Fitting a nanobody to an iron-molybdenum cofactor biosynthesis domain

A surface that mixes oily side chains with charges and exposed backbone poses a chemical problem: a binder has to cover the oily parts while replacing the hydrogen bonds that the polar parts make with water. The site here is such a surface, on a dinitrogenase iron-molybdenum cofactor biosynthesis domain-containing protein from Desulfurococcus. The binder is a 112-residue nanobody. All structures and outcomes here are computed predictions, with no measurement of affinity behind them.

Target sequence: MRYVLFTMRDGRISGFKLASEVVLYNIEENKPEKSIRNTGIETLEELIEEYDTWLLFTREISGEDKELVEEMGVKVVVTSLETIDEVIGEFFTG

Starting nanobody: EVQLVESGGGLVQAGGSLRLSCVASGITISGARLAWYRQPPGNERDWVATIGKTQTLYADSVKGRFTVSRDNAKNTLYLQMNSLEPEDTATYYCWDIRNKIWGQGTLVTVSS

Numbering runs sequentially along each chain, without an antibody scheme. Every substitution is in the binder, and each trial is built on and compared with the reference, meaning the best design so far.

1. Q: In CDR2, the binder's Q55 lies against target E90 and F91, hydrogen-bonding to E90 through its backbone, while L57 rests on target F57, V77 and F91. What do Q55L and L57G do together?
A: The variant scores far below the reference, and no reliable pose emerges. Glycine leaves no side chain to cover the hydrophobic patch, a plausible cause, though Q55L may share the blame.

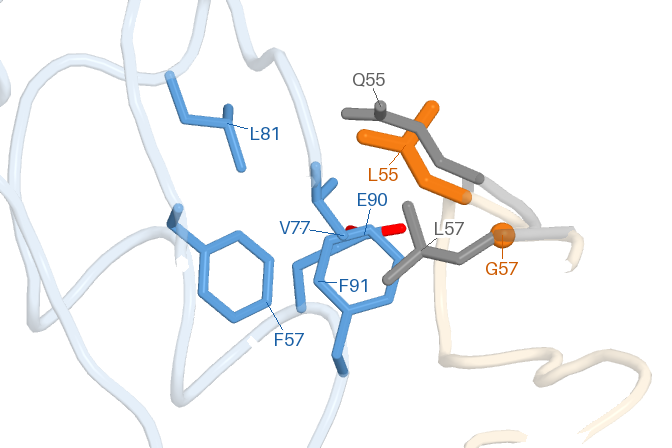
Q55L and L57G near target F57, V77, E90 and F91, with old side chains gray, new ones orange and target residues blue. In every panel, a dashed line is a polar contact in that particular model; the text goes by what most predictions agree on, which may be fewer bonds.

2. Q: The binder's R33, in CDR1, hydrogen-bonds to the backbone of target G89, E90 and T93 and leans on F91, F92 and T93. How does R33K fare alongside L57H, at the leucine covering the hydrophobic patch?
A: This pair lands far below the reference, with its placement uncertain. Lysine lacks arginine's broad fan of hydrogen-bond donors, and histidine brings polar atoms to an oily surface. Either could hurt.

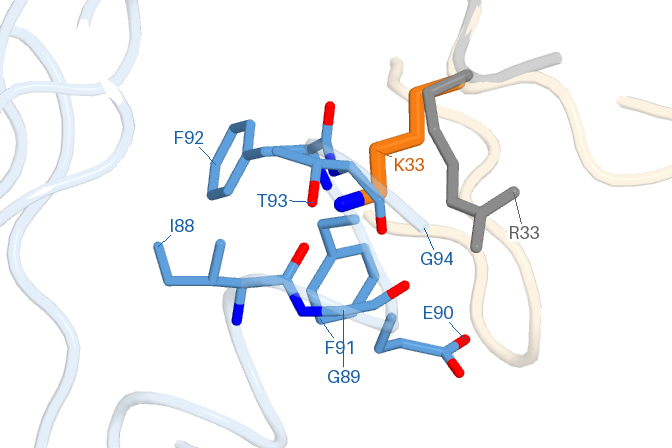
R33K beside the target stretch from I88 to G94.

3. Q: What if R33F and L57Y put aromatic rings in place of the arginine on the target's backbone and the leucine on target F57, V77 and F91?
A: The design scores far below the reference and has no dependable pose. Phenylalanine's ring cannot donate arginine's hydrogen bonds, and tyrosine may be too bulky for the leucine's spot.

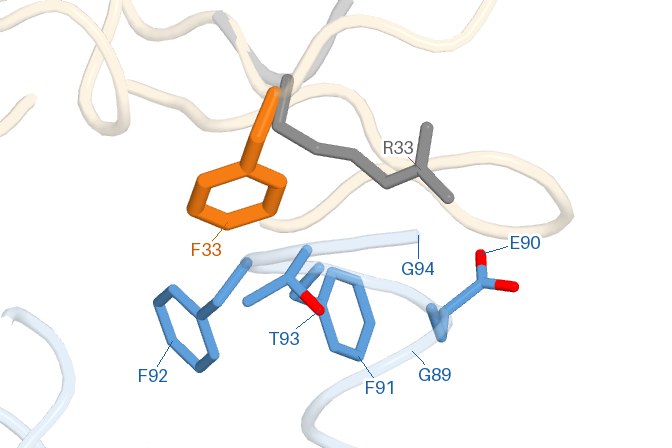
R33F with target G89 through G94.

4. Q: The binder's T56 sits in CDR2 with no steady hold on the target. What comes of T56N?
A: It scores about level with the reference. Asparagine makes no lasting contact either, so exchanging these small polar residues seems to matter little. The starting design remains the reference.

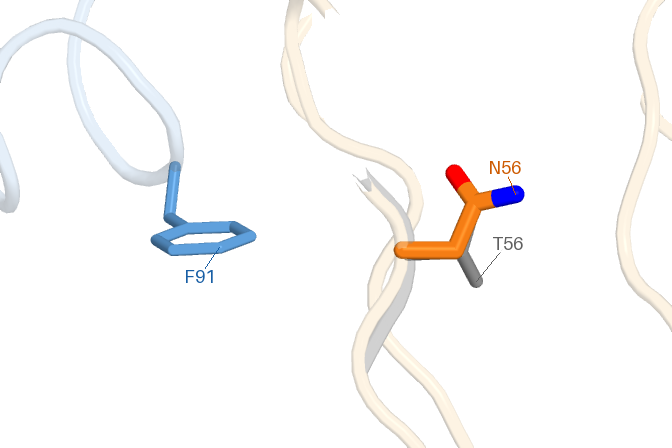
T56N and target F91.

5. Q: The binder's T54 hydrogen-bonds to target E90 through both backbone and side chain, and R33 bonds to the target's backbone. How do R33F and T54R perform together?
A: They score far below the reference, leaving the pose unresolved. An arginine near a glutamate sounds attractive, but it may not reproduce threonine's short-range bond. With R33 also gone, the effect of T54R cannot be separated out.

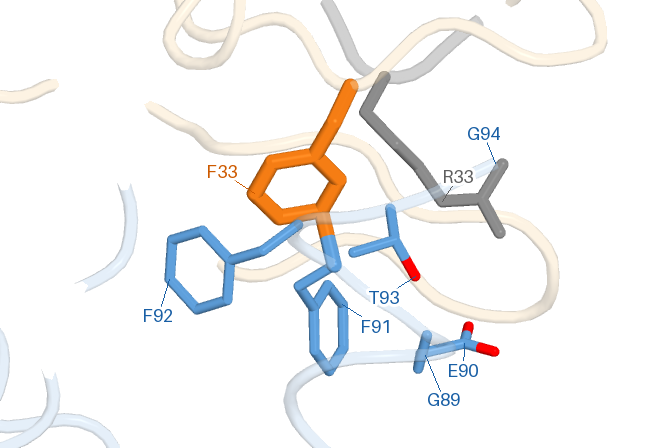
R33F next to target G89, E90, F91, F92, T93 and G94.

6. Q: The binder's Y58, in CDR2, has no steady target contact. What happens when Y58F removes its hydroxyl?
A: The variant scores above the reference and takes its place, so Y58F is carried forward. F58 also stays clear of the target, but binder R33 now packs against target E90, and binder W102 against target M1. Any benefit is probably indirect, since the contacts at position 58 do not explain it.

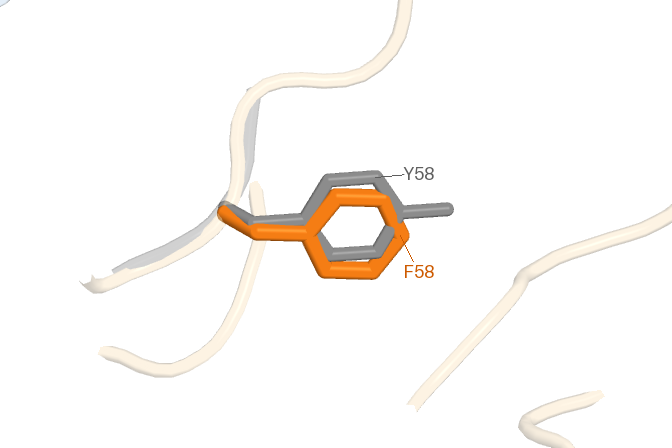
Y58F, with no target residue near enough to be drawn.

7. Q: The binder's L57 covers target F57, V77 and F91. What does its isomer do, in L57I?
A: The result is about even with the reference, which stays. Isoleucine covers the same residues, suggesting that the patch accepts either aliphatic shape. Elsewhere, binder R33 loses touch with target G94, and binder K100 loses its salt bridge to target E28.

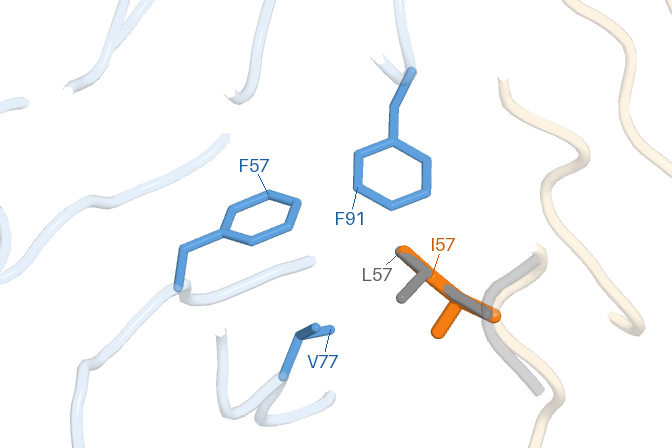
L57I against target F57, V77 and F91.

8. Q: How does L57H do alone, replacing that same leucine on target F57, V77 and F91?
A: It scores far below the reference, with no trustworthy pose. This substitution is therefore damaging even with R33 intact. The likely reason is that a flat, polar imidazole suits this greasy patch poorly, with little there to satisfy its nitrogens.

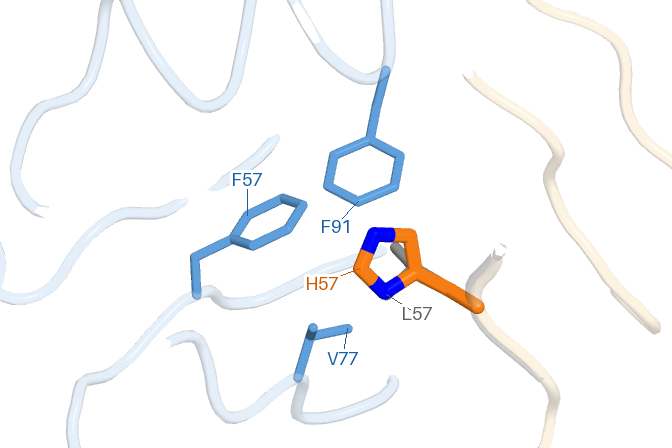
L57H with target F57, V77 and F91.

9. Q: The binder's R98, in CDR3, only grazes target G94. What is the effect of R98T?
A: The design scores much the same as the reference and is not kept. Threonine just brushes target F92 and G94, while binder R33 comes off target E90 and binder Y37 and W95 come off target M1. Position 98 appears peripheral in this design.

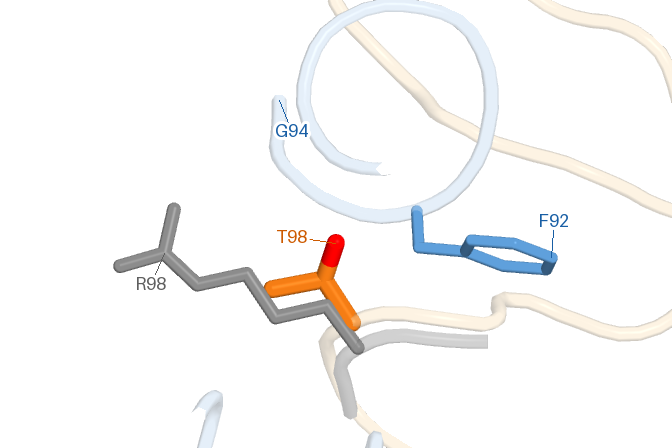
R98T near target F92 and G94.

10. Q: The binder's G52, in CDR2, makes only glancing contact with target E90 and F91. What follows from G52K?
A: It scores roughly level with the reference, but in a different pose. K52 forms a salt bridge with target D52, hydrogen-bonds to the backbone of target T53 and G73, and packs against G73. A long side chain may not fit the original arrangement, and the alternative offers no clear gain.

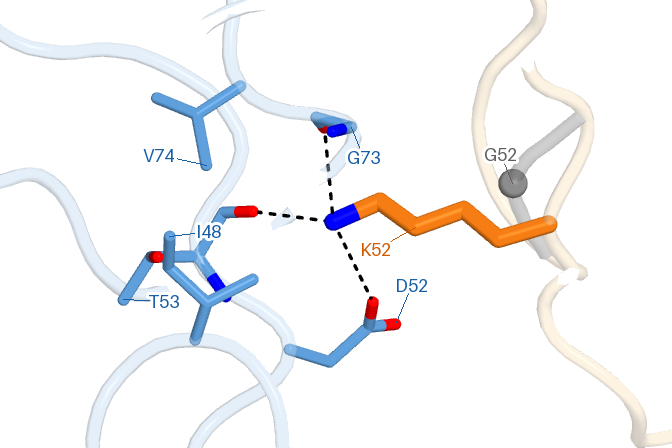
G52K among target I48, D52, T53, G73 and V74.

11. Q: The binder's I97, in CDR3, rests on target F92, and L57 on target F57, V77 and F91. Where does combining L57I with I97Y lead?
A: The pair scores on a par with the reference, which is retained. The nanobody docks differently: I57 meets target E70, G73, V74 and K75, and Y97 hydrogen-bonds to the backbone of target E71. This says little about how tyrosine would suit the original site.

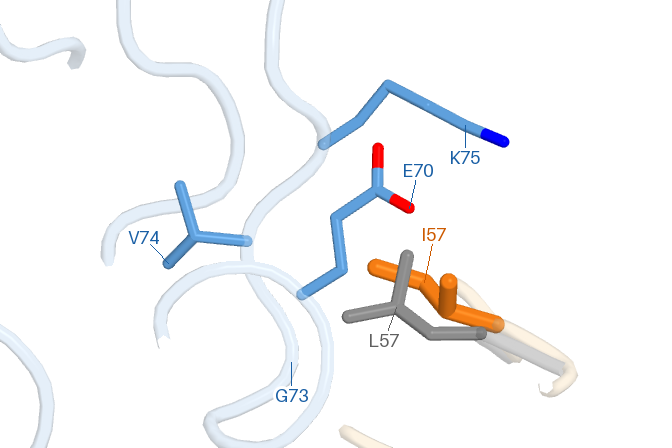
L57I beside target E70, G73, V74 and K75.

12. Q: The binder's R33 bonds to the backbone of target G89, E90 and T93 and lies along E90 through G94. What does R33K do by itself?
A: It scores below the reference, and the pose becomes uncertain. Lysine keeps the positive charge, so charge alone seems insufficient. Arginine's flat guanidinium group can reach several backbone carbonyls at once, which is probably what this helix end needs.

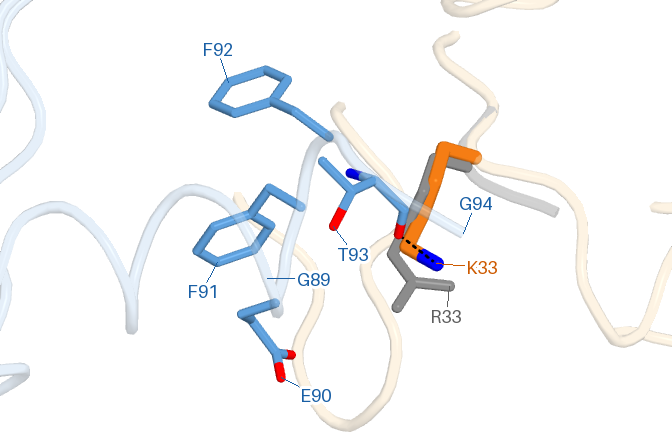
R33K alongside target G89 through G94.

13. Q: The binder's W95, in CDR3, touches target M1, while L57 sits on target F57, V77 and F91. How do L57F and W95A turn out?
A: Together they score far below the reference, with no credible pose. Phenylalanine may crowd the patch, and losing tryptophan may hollow out the support for CDR3. The trial cannot distinguish these explanations.

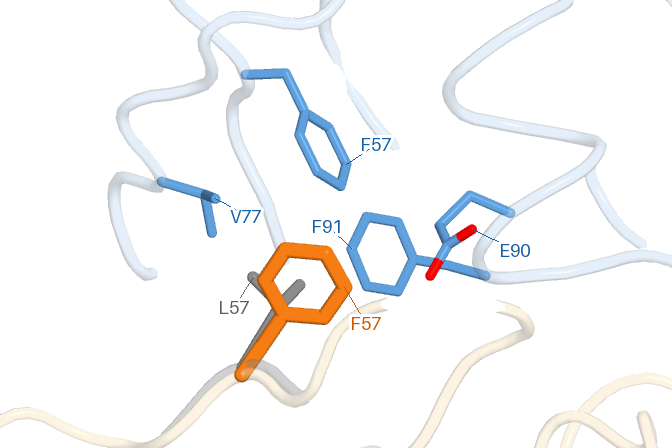
L57F with target F57, V77, E90 and F91.

14. Q: The binder's T56 has no steady contact, and I97 touches target F92. What do T56S and I97Y produce?
A: This design scores far above the reference and replaces it, carrying both substitutions forward. Y97 spans target I27 and F92, while S56 skims target F91. Binder D60 switches its salt bridge from target K66 to K75, although binder K63 also nears that like-charged K75. Binder K100 gains a hydrogen bond to the backbone of target E28, and R33 gives up its packing on target E90 and its bond to T93. The larger ring plausibly covers more hydrophobic surface, but I97Y brought no gain when paired with L57I, and neither substitution is tested alone.

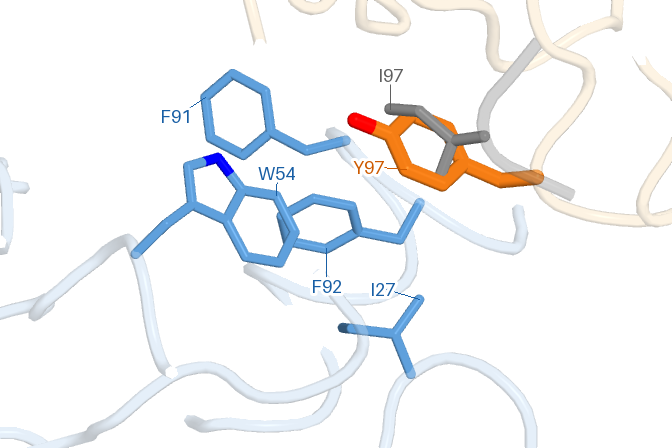
I97Y near target I27, W54, F91 and F92.

15. Q: The binder's T50, in CDR2, packs against target F91, and K100, in CDR3, lies on target E28 and bonds to its backbone. What about T50M with K100H?
A: The variant falls far below the reference. M50 reaches target W54, F91 and F92, H100 touches target R2 and hydrogen-bonds to E28, and binder D46 gains a salt bridge to target K75. However, binder R33 loses its bonds to the backbone of target G89 and E90. The longer methionine may displace it, though K100H could contribute. Added contacts do not necessarily make up for those they disturb.

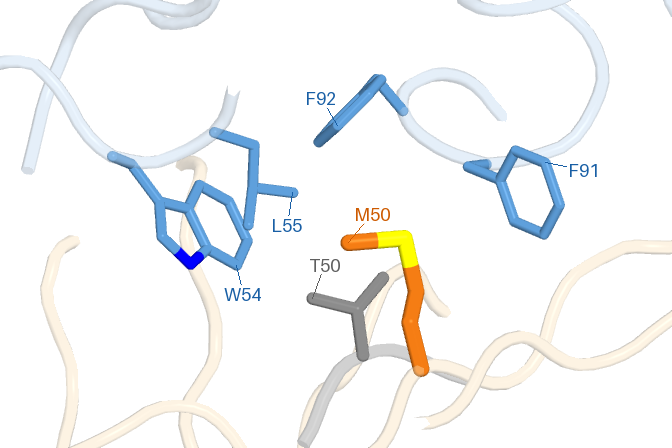
T50M with target W54, L55, F91 and F92.

16. Q: The binder's Q55 lies on target E90 and F91, and R98 now hydrogen-bonds to the backbone of target T93. How do Q55S and R98E compare?
A: They score below the reference. S55 keeps the backbone bond to target E90 and adds a side-chain bond, but no longer packs there. E98 merely brushes target F92 and G94, and binder Y97 picks up target W54. Lost packing could be responsible, as could an acid near the target's C-terminus.

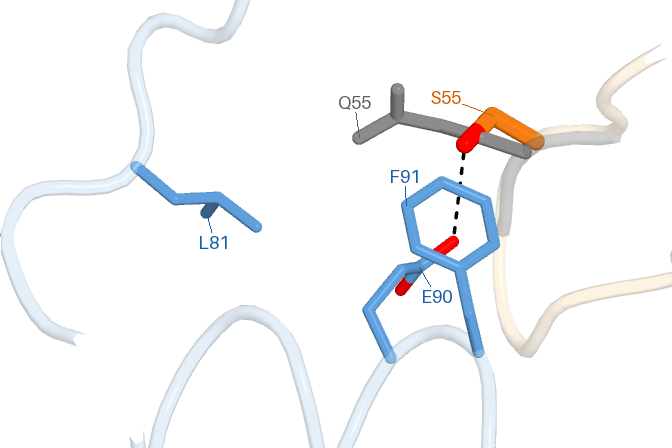
Q55S near target L81, E90 and F91.

17. Q: The binder's R33 bonds to the backbone of target G89 and E90, and G52 just grazes target E90 and F91. What results from R33N plus G52T?
A: The pair scores far below the reference, and no pose can be trusted. Asparagine is probably too short to stand in for arginine, and a branched threonine may crowd the space that glycine leaves open.

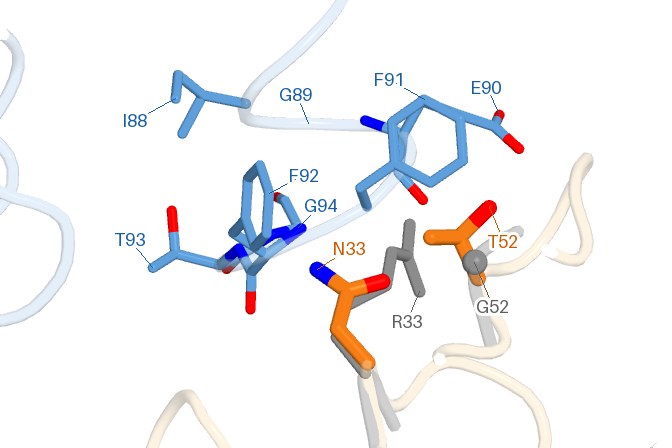
R33N and G52T with target I88 through G94.

18. Q: The binder's K53, in CDR2, packs against target E90 and uses its backbone to bond to both that residue's backbone and its side chain. What does K53Y change?
A: It scores about the same as the reference, which stands. Y53 loses the packing but keeps the hydrogen bonds, suggesting that the main chain does the important work here.

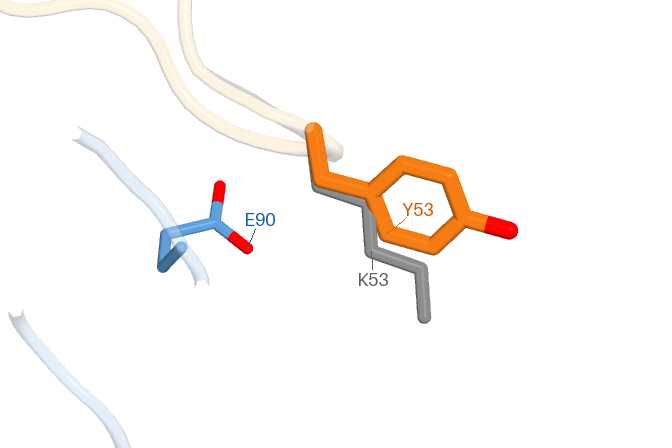
K53Y and target E90.

19. Q: The binder's Q55 packs against target E90 and F91, with its backbone bonded to E90. How does Q55E fare?
A: It comes out about level with the reference and is not adopted. E55 preserves those contacts despite placing a negative charge near target E90. Glutamate is close to glutamine in shape, so size may count for more than charge at this position.

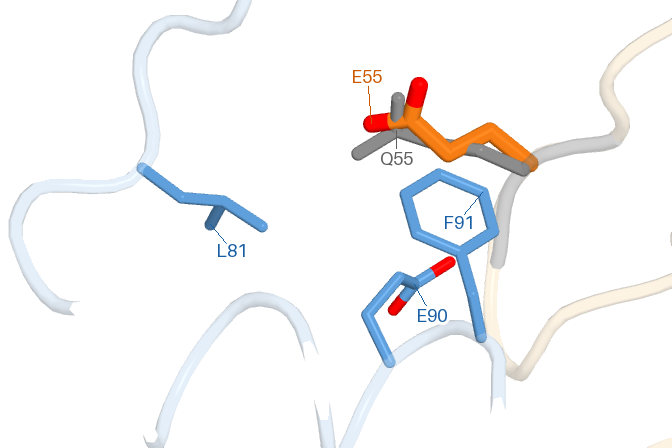
Q55E beside target L81, E90 and F91.

The best design overall comes from trial 14 and carries T56S, Y58F and I97Y. It scores far above the starting nanobody, and its interface is predicted with confidence.

Final nanobody: EVQLVESGGGLVQAGGSLRLSCVASGITISGARLAWYRQPPGNERDWVATIGKTQSLFADSVKGRFTVSRDNAKNTLYLQMNSLEPEDTATYYCWDYRNKIWGQGTLVTVSS

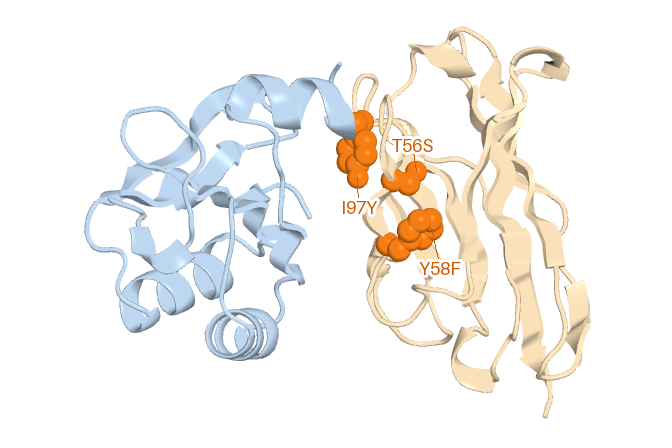
The whole final complex, with the target pale blue, the binder pale orange and the side chains that differ from the start as orange spheres.

So what does this target want? The predictions favor a binder that grips the end of its last helix and covers the hydrophobic surface alongside. At binder position 33 they favor arginine, bonded to the backbone of target G89 and E90; even lysine scores lower. At position 57 they favor a medium aliphatic side chain, leucine or isoleucine, on target F57, V77 and F91. Binder residues 53 to 55 hold target E90 largely through their backbone, helped by the hydroxyl of T54. Position 53 tolerates tyrosine, and position 55 takes glutamine or glutamate.

Around that core, the favored design has tyrosine at 97 over target I27 and F92, together with serine at 56 and phenylalanine at 58. It retains binder W47 on target M1, W54, L55 and K75, a compact T50 on target F91, and K100 against target E28.

The predictions argue against replacing R33 or putting histidine at 57. Glycine or a larger aromatic ring at 57 and methionine at 50 also look risky, though these appear only in paired substitutions. Glycine at 52 is the cautious choice for keeping this pose, and extra contacts are best avoided if they cost R33 its hold on the target's backbone.